# An antibody Fv modelled against a Butyricimonas XRE family transcriptional regulator

The surface covered by the Fv comprised mainly the end of one helix, the following loop and the start of the next helix in an XRE family transcriptional regulator from Butyricimonas. All structures were computed, and designs were judged by predicted interface scores, not measured affinities.

Target sequence: MKTKVQLYTSEKAKQYRLDADMSLRYLGDCLNVSHTFIHDVEDPEKDQAYNLNHINELAKIFKCTLWDFIPEKPL

Starting Fv: VH: EVQLEESGGGLVTPGGSLRLSCAASGYTFSSYSMSWVRQTPEKRLEWVAFIFKGGGIKSYPDTVKGRFTISRDDAKNTLYLQMSSLQSEDTAMYYCTRGKRSAMDYWGRGTTLTVSS VL: QAVVTQESALTTSPGETVTLTCRSSTGAVTEDQLRNWVQEKPDHLFTGLIGADNIRVAGVPVRFSGSLIGGKAALTITGAQTEDEAIYFCALRYNSVKVFGGGTKLTVL

The two are predicted to dock like this:
């Protein structure tokens, strides 16, 4: 099971992926991970989660700030 | 209420250029992705261009890549489509659409482009 | 280029359940390919119905639902109404390319 902060990051990254019209495979390629990893990170019932290096790359990919994926206050 | 209004369509000869505009209101324009979709005289829908919020991510089908450029001015709540090297196959009604979770939820009423000798 | 195929026309009656399908020339439709369903009414009035993960666009009646059935994208109208008479388009994504189907004209008699 993901922690609350991991769920927050996964939900924000999924929102950005869908809003950017990106497939699981395309985002996986951008992060150099499998599309299955992206799928599992986006599934709230799975254990997979983005690490800090992934979050840094997500901010580059979406041309935004790391703060878009990280809650301001602890959860 | 979300409103999208296209303008700038007209009659152009092959090889010509034209810029379409889409005025957006009723929502925070800068927070949404936008697209251009056209409907041909044969009533087929064709996706033409996509732009992410912030404007840093754009995509196009091969049929228009290199000829069409999508852009946005968030200060003016306006979406643009710059078209060049126009061909008869570009004749269509052009719609701007708002993206939300990959859905094209709101559409404008369209502006007509005719490419003819 | 991939081809997206829809029924050209379907007829139903008020209160009936009808399902429109959207087939890909490349094989079974996956969740990663499903983009949206769009309704066209006269005169060139387009509205979105369904987006990613088969989520209804805000304000769309609950009688509209999206799904994957037998390797096809499907739009089901449970309890069709006369105002549902329209042309319905689906769109699928192939990498970064979006492809619309030819549209299904739904008649409600």
């Amino acid at each position: 099971m993901k922690t609350k902060v991991q769920l927050y990051t996964s939900e924000k990254a999924k929102q950005y992926r869908l809003d950017a019209d990106m497939s699981l495979r395309y985002l996986g390629d951008c992060l150099n991970v499998s599309h299955t990893f992206i799928h599992d990170v986006e599934d709230p019932e799975k254990d997979q989660a983005y690490n800090l290096n992934h979050i840094n790359e997500l901010a580059k990919i979406f041309k935004c700030t790391l703060w878009d994926f990280i809650p301001e206050k602890p959860l | 209420e979300v409103q999208l209004e296209e303008s700038g369509g007209g009659l152009v000869t092959p090889g010509g250029s034209l810029r379409l505009s889409c005025a957006a209101s009723g929502y925070t324009f800068s927070s949404y992705s936008m697209s251009w979709v056209r409907q041909t005289p044969e009533k087929r829908l064709e996706w033409v261009a996509f732009i992410f919020k912030g404007g840093g991510i754009k995509s196009y089908p091969d049929t228009v890549k290199g000829r069409f450029t999508i852009s946005r001015d968030d200060a003016k709540n306006t979406l643009y489509l710059q078209m060049s090297s126009l061909q008869s196959e570009d004749t269509a009604m052009y719609y701007c659409t708002r993206g939300k979770r990959s859905a094209m939820d709101y559409w404008g009423r369209g502006t007509t482009l005719t490419v003819s000798s | 280029q991939a081809v997206v195929t829809q029924e050209s026309a379907l007829t139903t009656s008020p209160g009936e359940t009808v399902t429109l399908t959207c087939r890909s020339s490349t094989g079974a439709v996956t969740e990663d390919q499903l983009r949206n369903w769009v309704q066209e009414k006269p005169d060139h009035l387009f509205t979105g119905l369904i987006g990613a993960d088969n989520i209804r666009v805000a304000g769309v009646p609950v009688r509209f639902s999206g799904s994957l059935i037998g390797g096809k994208a499907a739009l089901t109208i449970t309890g069709a109404q006369t105002e549902d008479e329209a042309i319905y388009f689906c769109a699928l994504r192939y990498n970064s390319v979006k492809v619309f189907g030819g549209g299904t004209k739904l008649t409600v008699l």

Numbering is sequential along each chain. H: and L: mark the Fv's heavy and light chains, and unprefixed residue numbers belong to the target. At the start, the heavy chain lay over Tyr16, Leu18 to Asp21, and Phe62, while the light chain reached Lys14, Arg17, Leu18, Asp21, Ser23 and Leu24. Each round mutated the baseline, the best design up to that point, and was compared with it.

## Round 1: H:Phe52 to Gln and L:Ala52 to Gly

Mutating H:Phe52 to Gln and L:Ala52 to Gly was predicted to impair binding. In CDR-H2, the phenyl ring had rested on Asp19, Ala20 and Phe62, whereas glutamine only grazed the last two. In CDR-L2, glycine lost alanine's contact with Leu18. New salt bridges elsewhere apparently did not offset the lost nonpolar packing.

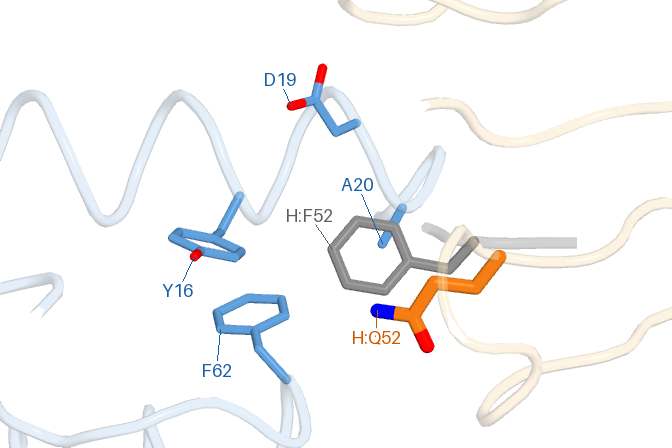
H:Phe52 to Gln near Tyr16, Asp19, Ala20 and Phe62, with the old side chain gray, the new one orange and target residues blue. The close-ups each come from a single predicted structure, whose polar contacts are dashed; the text counts only contacts that most of the models share.

## Round 2: H:Ser33 to Tyr and L:Asp53 to Phe

The variant combining H:Ser33 to Tyr with L:Asp53 to Phe was far inferior by the score. The CDR-H1 serine had hydrogen-bonded to the Asp19 backbone, and the CDR-L2 aspartate had formed a salt bridge with Lys14. The variant could not be placed reliably, so crowding by the rings and loss of polar contacts remained conjectures.

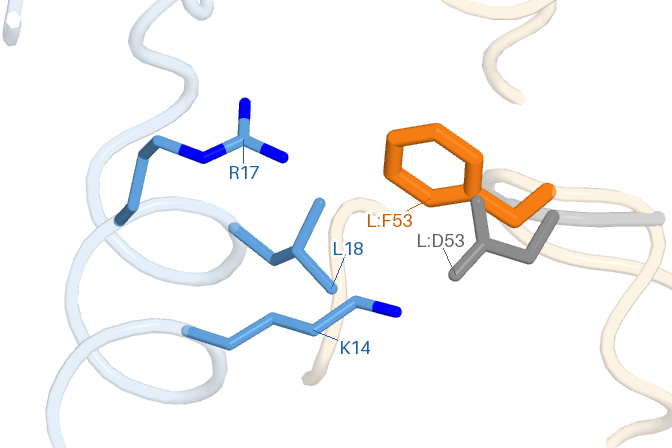
L:Asp53 to Phe near Lys14, Arg17 and Leu18.

## Round 3: H:Ser102 to Asp

With H:Ser102 mutated to Asp, the Fv was predicted to bind more weakly. This CDR-H3 serine had hydrogen-bonded to the Leu18 backbone. Aspartate lost that bond and brought a negative charge close to Asp21, probably causing repulsion.

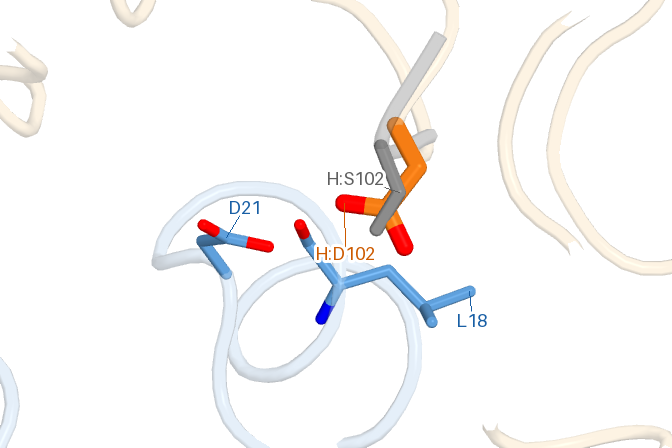
H:Ser102 to Asp beside Leu18 and Asp21.

## Round 4: H:Phe50 to Tyr

Mutation of H:Phe50 to Tyr was predicted to impair binding. Tyrosine kept this CDR-H2 position's packing against Ala20 and Asp21 and added hydrogen bonds to the backbone of Asp19 and Ala20. The contacts did not explain the decline, although burying a hydroxyl can cost more than its bonds return.

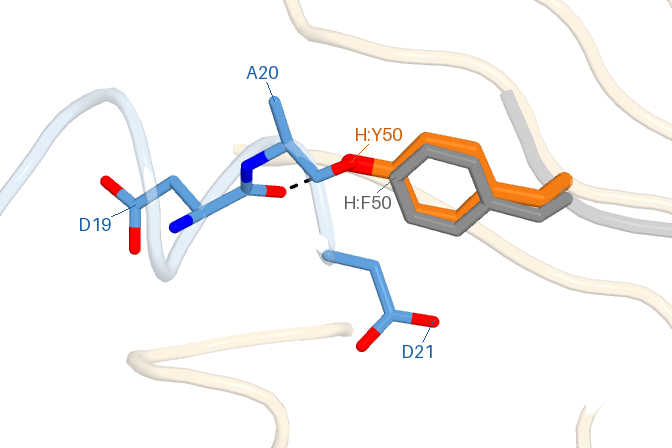
H:Phe50 to Tyr with Asp19, Ala20 and Asp21.

## Round 5: H:Phe52 to Trp and L:Lys98 to Arg

Together, H:Phe52 to Trp and L:Lys98 to Arg were predicted to impair binding greatly. Tryptophan kept the phenylalanine's contacts, reached Tyr16 and hydrogen-bonded to the Phe62 backbone. Arginine preserved the CDR-L3 salt bridge to Asp21. H:Phe50 lost its contact with Asp21, hinting that the larger side chains disturbed the fit, but the contacts hardly accounted for so large a drop.

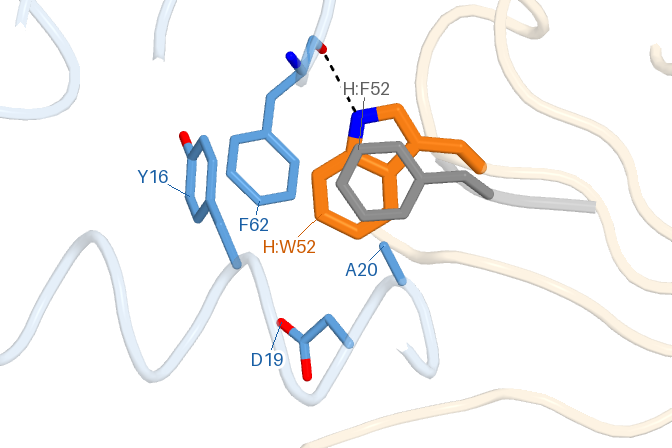
H:Phe52 to Trp among Tyr16, Asp19, Ala20 and Phe62.

## Round 6: H:Ser33 to Asp and L:Lys98 to Arg

Pairing H:Ser33 to Asp with L:Lys98 to Arg gave a design far inferior by the score. No trustworthy pose emerged, leaving the fate of the serine's bond to Asp19 and the lysine's bridge to Asp21 unknown. A carboxylate may have suited this acidic patch poorly, but the arginine could also have contributed.

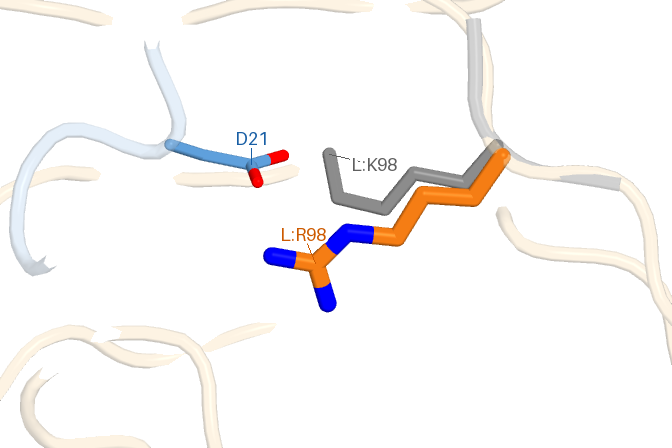
L:Lys98 to Arg near Asp21, overlaid on the baseline pose.

## Round 7: L:Arg35 to Val

The L:Arg35 to Val variant was predicted to bind much more weakly. This CDR-L1 arginine had only brushed Asp21, and the variant's placement was uncertain. So faint a contact did not explain the loss. Arginine may have supplied useful positive charge or supported the neighboring loops.

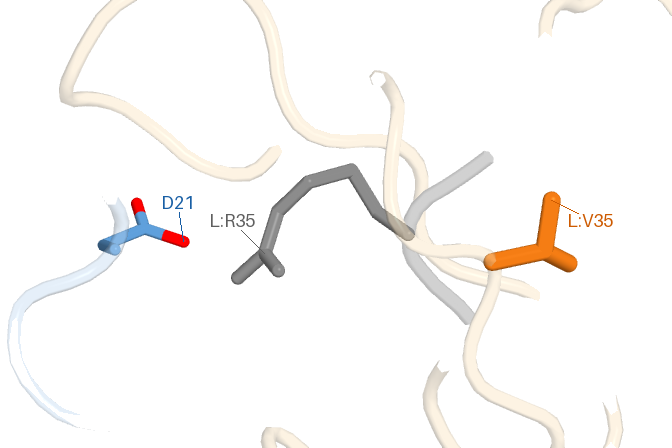
L:Arg35 to Val near Asp21.

## Round 8: H:Arg101 to Phe and L:Asn95 to Asp

Mutating H:Arg101 to Phe and L:Asn95 to Asp was predicted to improve binding, and both entered the baseline. In CDR-H3, phenylalanine retained the main-chain hydrogen bond to Asp19 and added packing against Gln15 and Leu18. L:95, in CDR-L3, made no persistent contact as either residue. The new packing was a plausible cause, but the two effects were not separated.

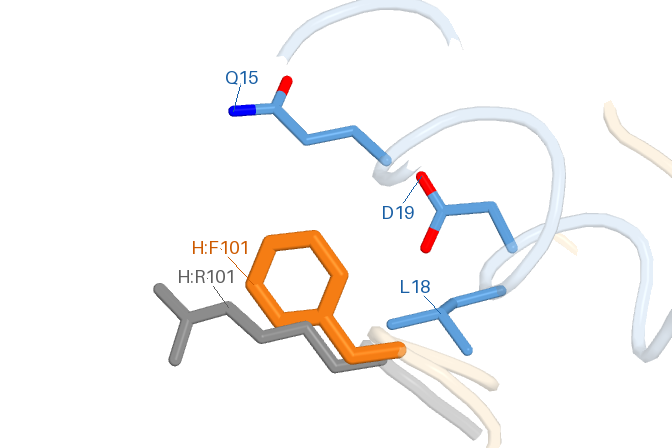
H:Arg101 to Phe with Gln15, Leu18 and Asp19.

## Round 9: H:Phe50 to Arg and L:Asp53 to Ser

The combination of H:Phe50 to Arg and L:Asp53 to Ser was far inferior by the score. Arginine formed a salt bridge with Asp21 but gave up the ring's contact with Ala20, while serine lost the bridge to Lys14. L:Arg93 also lost its bridge to Asp21, and CDR-L1 shed contacts with Met22 and Arg25. The added charge may have competed with Asp21's existing partners.

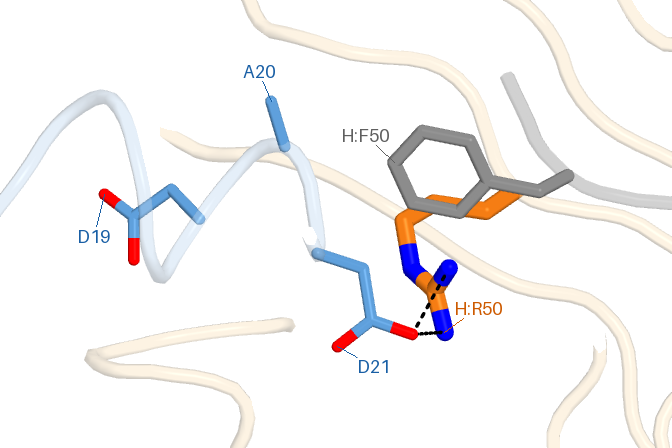
H:Phe50 to Arg beside Asp19, Ala20 and Asp21.

## Round 10: L:Arg93 to Phe

With L:Arg93 mutated to Phe, the Fv was predicted to bind more tightly and became the baseline. In CDR-L3, phenylalanine still lay against Asp21 but gave up a salt bridge and a hydrogen bond to its backbone. Elsewhere, H:Lys53 paired with Asp19, the H:Gly56 backbone hydrogen-bonded to Lys63, and L:Asp95 met Tyr26. With L:Lys98 available to pair with Asp21, a neutral ring may have allowed better overall seating.

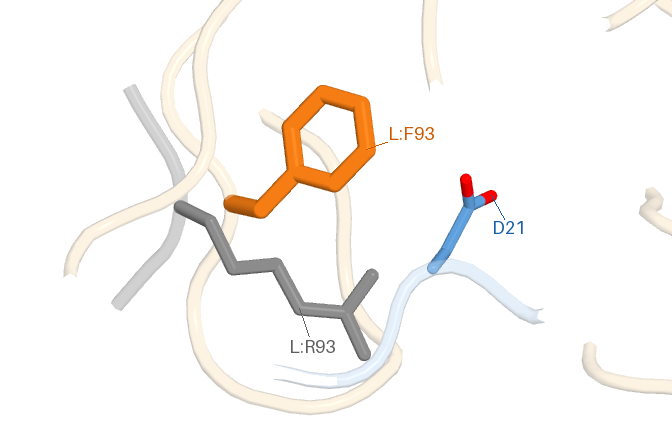
L:Arg93 to Phe beside Asp21.

## Round 11: L:Leu34 to Asn

Mutation of L:Leu34 to Asn was predicted to impair binding severely. This CDR-L1 leucine had packed along Asp21, Met22 and Ser23. Asparagine made only glancing contacts, and the bridge from H:Lys53 to Asp19 disappeared. Leucine's nonpolar bulk probably helped seat the Fv on the target loop.

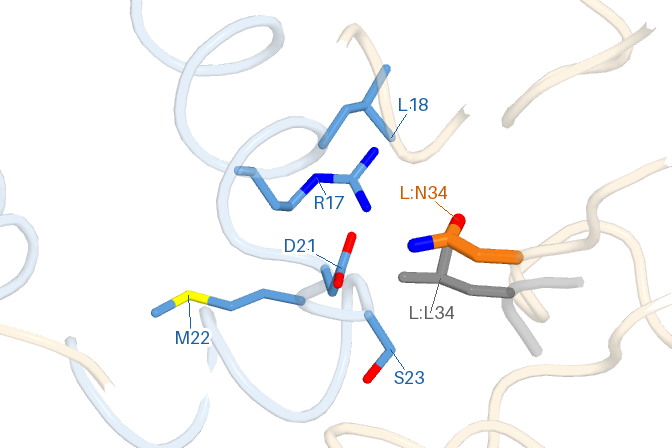
L:Leu34 to Asn with Arg17, Leu18, Asp21, Met22 and Ser23.

## Round 12: L:Ser96 to Ile

Mutating L:Ser96 to Ile left the score essentially unchanged, and the baseline kept serine. Isoleucine touched Tyr26, whereas the CDR-L3 serine had no lasting contact. The added packing may have been too peripheral to matter.

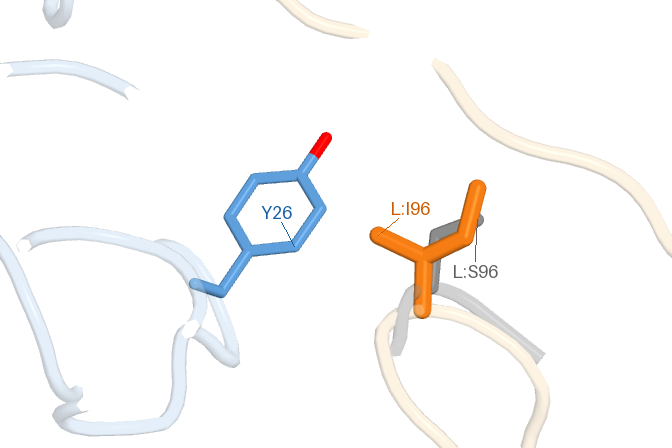
L:Ser96 to Ile near Tyr26.

## Round 13: L:Asp32 to Glu

The L:Asp32 to Glu variant was predicted to bind more weakly. In CDR-L1, aspartate had packed against Ser23 and Leu24 and hydrogen-bonded to the backbone of Leu24 and Arg25. Glutamate kept the Leu24 packing but traded those bonds for a salt bridge with Arg25, and L:Asp95 left Tyr26. The shorter carboxylate probably fitted better against the free amides that begin a helix.

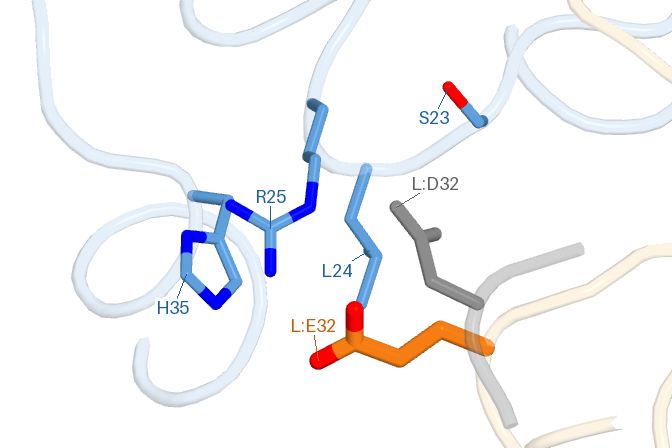
L:Asp32 to Glu with Ser23, Leu24, Arg25 and His35.

## Round 14: H:Phe101 to Arg and L:Asp53 to Glu

Returning H:Phe101 to Arg while mutating L:Asp53 to Glu proved superior by the score, and both were carried forward. Arginine kept the Leu18 packing and the main-chain bond to Asp19, but lost Gln15 and approached the like-charged Lys14. Glutamate retained the bridge to Lys14 while nearing Glu42, and L:Ala52 left Leu18. These contacts did not explain the gain, though they suggested that H:101 did not require a ring.

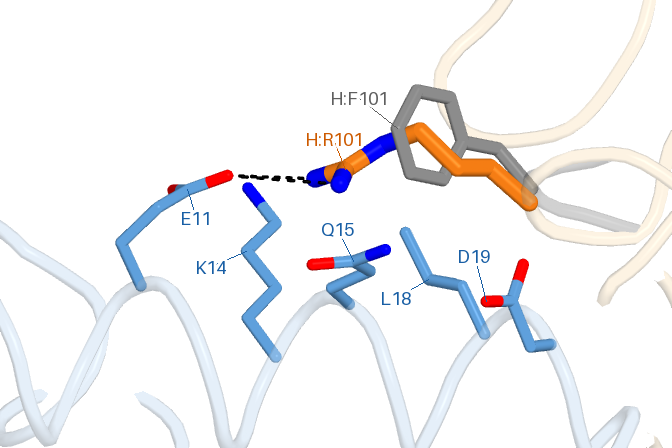
H:Phe101 to Arg with Glu11, Lys14, Gln15, Leu18 and Asp19.

## Round 15: L:Asp32 to Arg and L:Leu34 to Val

With L:Asp32 mutated to Arg and L:Leu34 to Val, the Fv was predicted to bind far more weakly. Arginine reached His35 and His39 but abandoned the backbone bonds to Leu24 and Arg25. The shorter valine lost the packing along Asp21 to Ser23 and merely skimmed Leu18. Either loss could have outweighed the hydrogen bonds gained elsewhere.

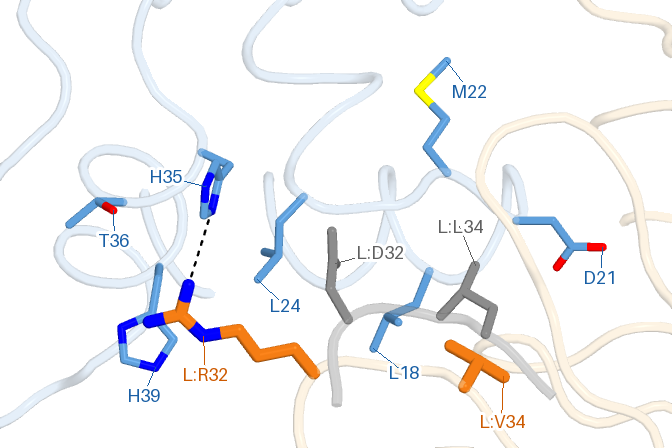
L:Asp32 to Arg and L:Leu34 to Val near Leu18, Asp21, Met22, Leu24, His35 and His39.

## Round 16: H:Phe52 to His

Mutation of H:Phe52 to His was inferior by the score. Histidine still contacted Asp19, Ala20 and Phe62, but a hydrogen bond to the Tyr16 backbone replaced the packing that phenylalanine made on Tyr16 in this baseline. A smaller, more polar ring probably suited this largely nonpolar patch less well.

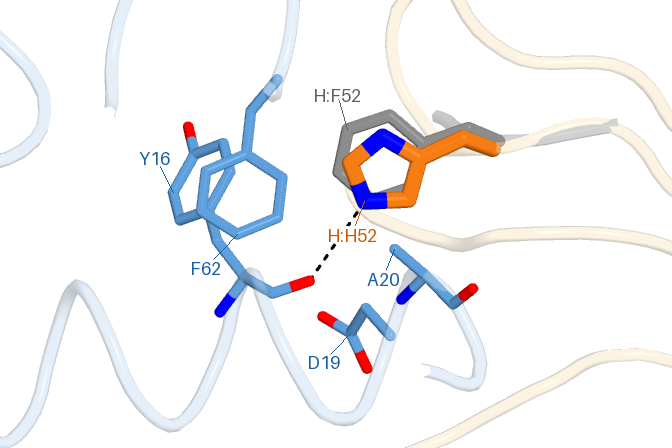
H:Phe52 to His among Tyr16, Asp19, Ala20 and Phe62.

## Round 17: H:Ser33 to Lys and H:Ser102 to Ile

Combining H:Ser33 to Lys with H:Ser102 to Ile was predicted to impair binding greatly. Lysine paired with Asp21 and hydrogen-bonded to the Leu18 backbone, but serine's bond to the Asp19 backbone was lost. Isoleucine lost the main-chain bond between H:102 and Leu18, and H:Lys53 no longer paired with Asp19. Both positions may have had little room for larger side chains.

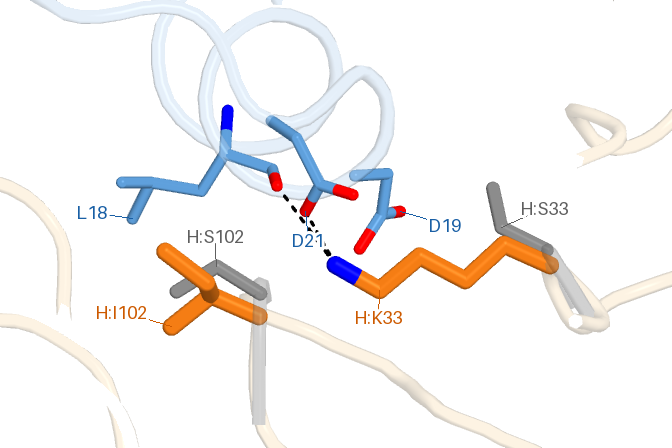
H:Ser33 to Lys and H:Ser102 to Ile with Leu18, Asp19 and Asp21.

## Final design and the target's preferences

The round 14 design was the best overall, far superior to the start by the score, and had a confidently predicted interface. Its net mutations were L:Asp53 to Glu, L:Arg93 to Phe and L:Asn95 to Asp, of which only L:Arg93 to Phe was tested alone.

Final Fv: VH: EVQLEESGGGLVTPGGSLRLSCAASGYTFSSYSMSWVRQTPEKRLEWVAFIFKGGGIKSYPDTVKGRFTISRDDAKNTLYLQMSSLQSEDTAMYYCTRGKRSAMDYWGRGTTLTVSS VL: QAVVTQESALTTSPGETVTLTCRSSTGAVTEDQLRNWVQEKPDHLFTGLIGAENIRVAGVPVRFSGSLIGGKAALTITGAQTEDEAIYFCALFYDSVKVFGGGTKLTVL

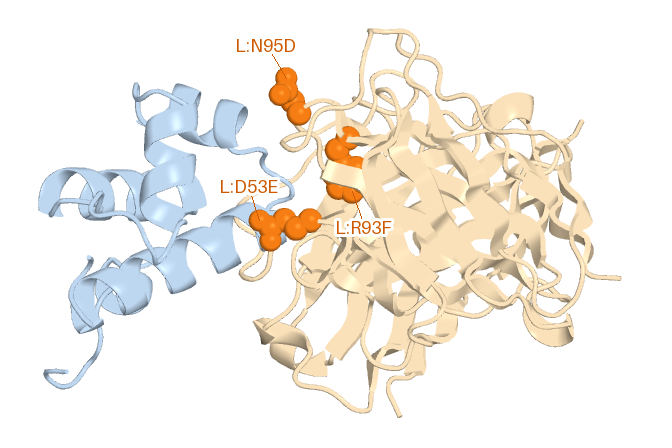
The final complex, with the target pale blue, the Fv pale orange and side chains that differ from the start as orange spheres.

The predictions favored close nonpolar packing around the target loop: phenylalanine at H:50 over Ala20 and Asp21, at H:52 against Tyr16 and Phe62, and at L:93 against Asp21, with leucine at L:34 along Asp21 to Ser23. They also favored short polar residues facing the target backbone, namely aspartate at L:32 and serine at H:102 and H:33, although H:33 was only mutated in pairs. The preferred design matched Lys14 with an acid at L:53, Asp19 with H:Lys53 and Asp21 with L:Lys98, and kept L:Arg35 despite its faint contact.

The predictions disfavored polar or bulkier replacements for the CDR-H2 rings, polar or shorter residues at L:34, longer ones at L:32, and an acid at H:102 beside Asp21. Extra hydrogen bonds or salt bridges were generally not rewarded when they displaced close packing or existing bonds to the target backbone.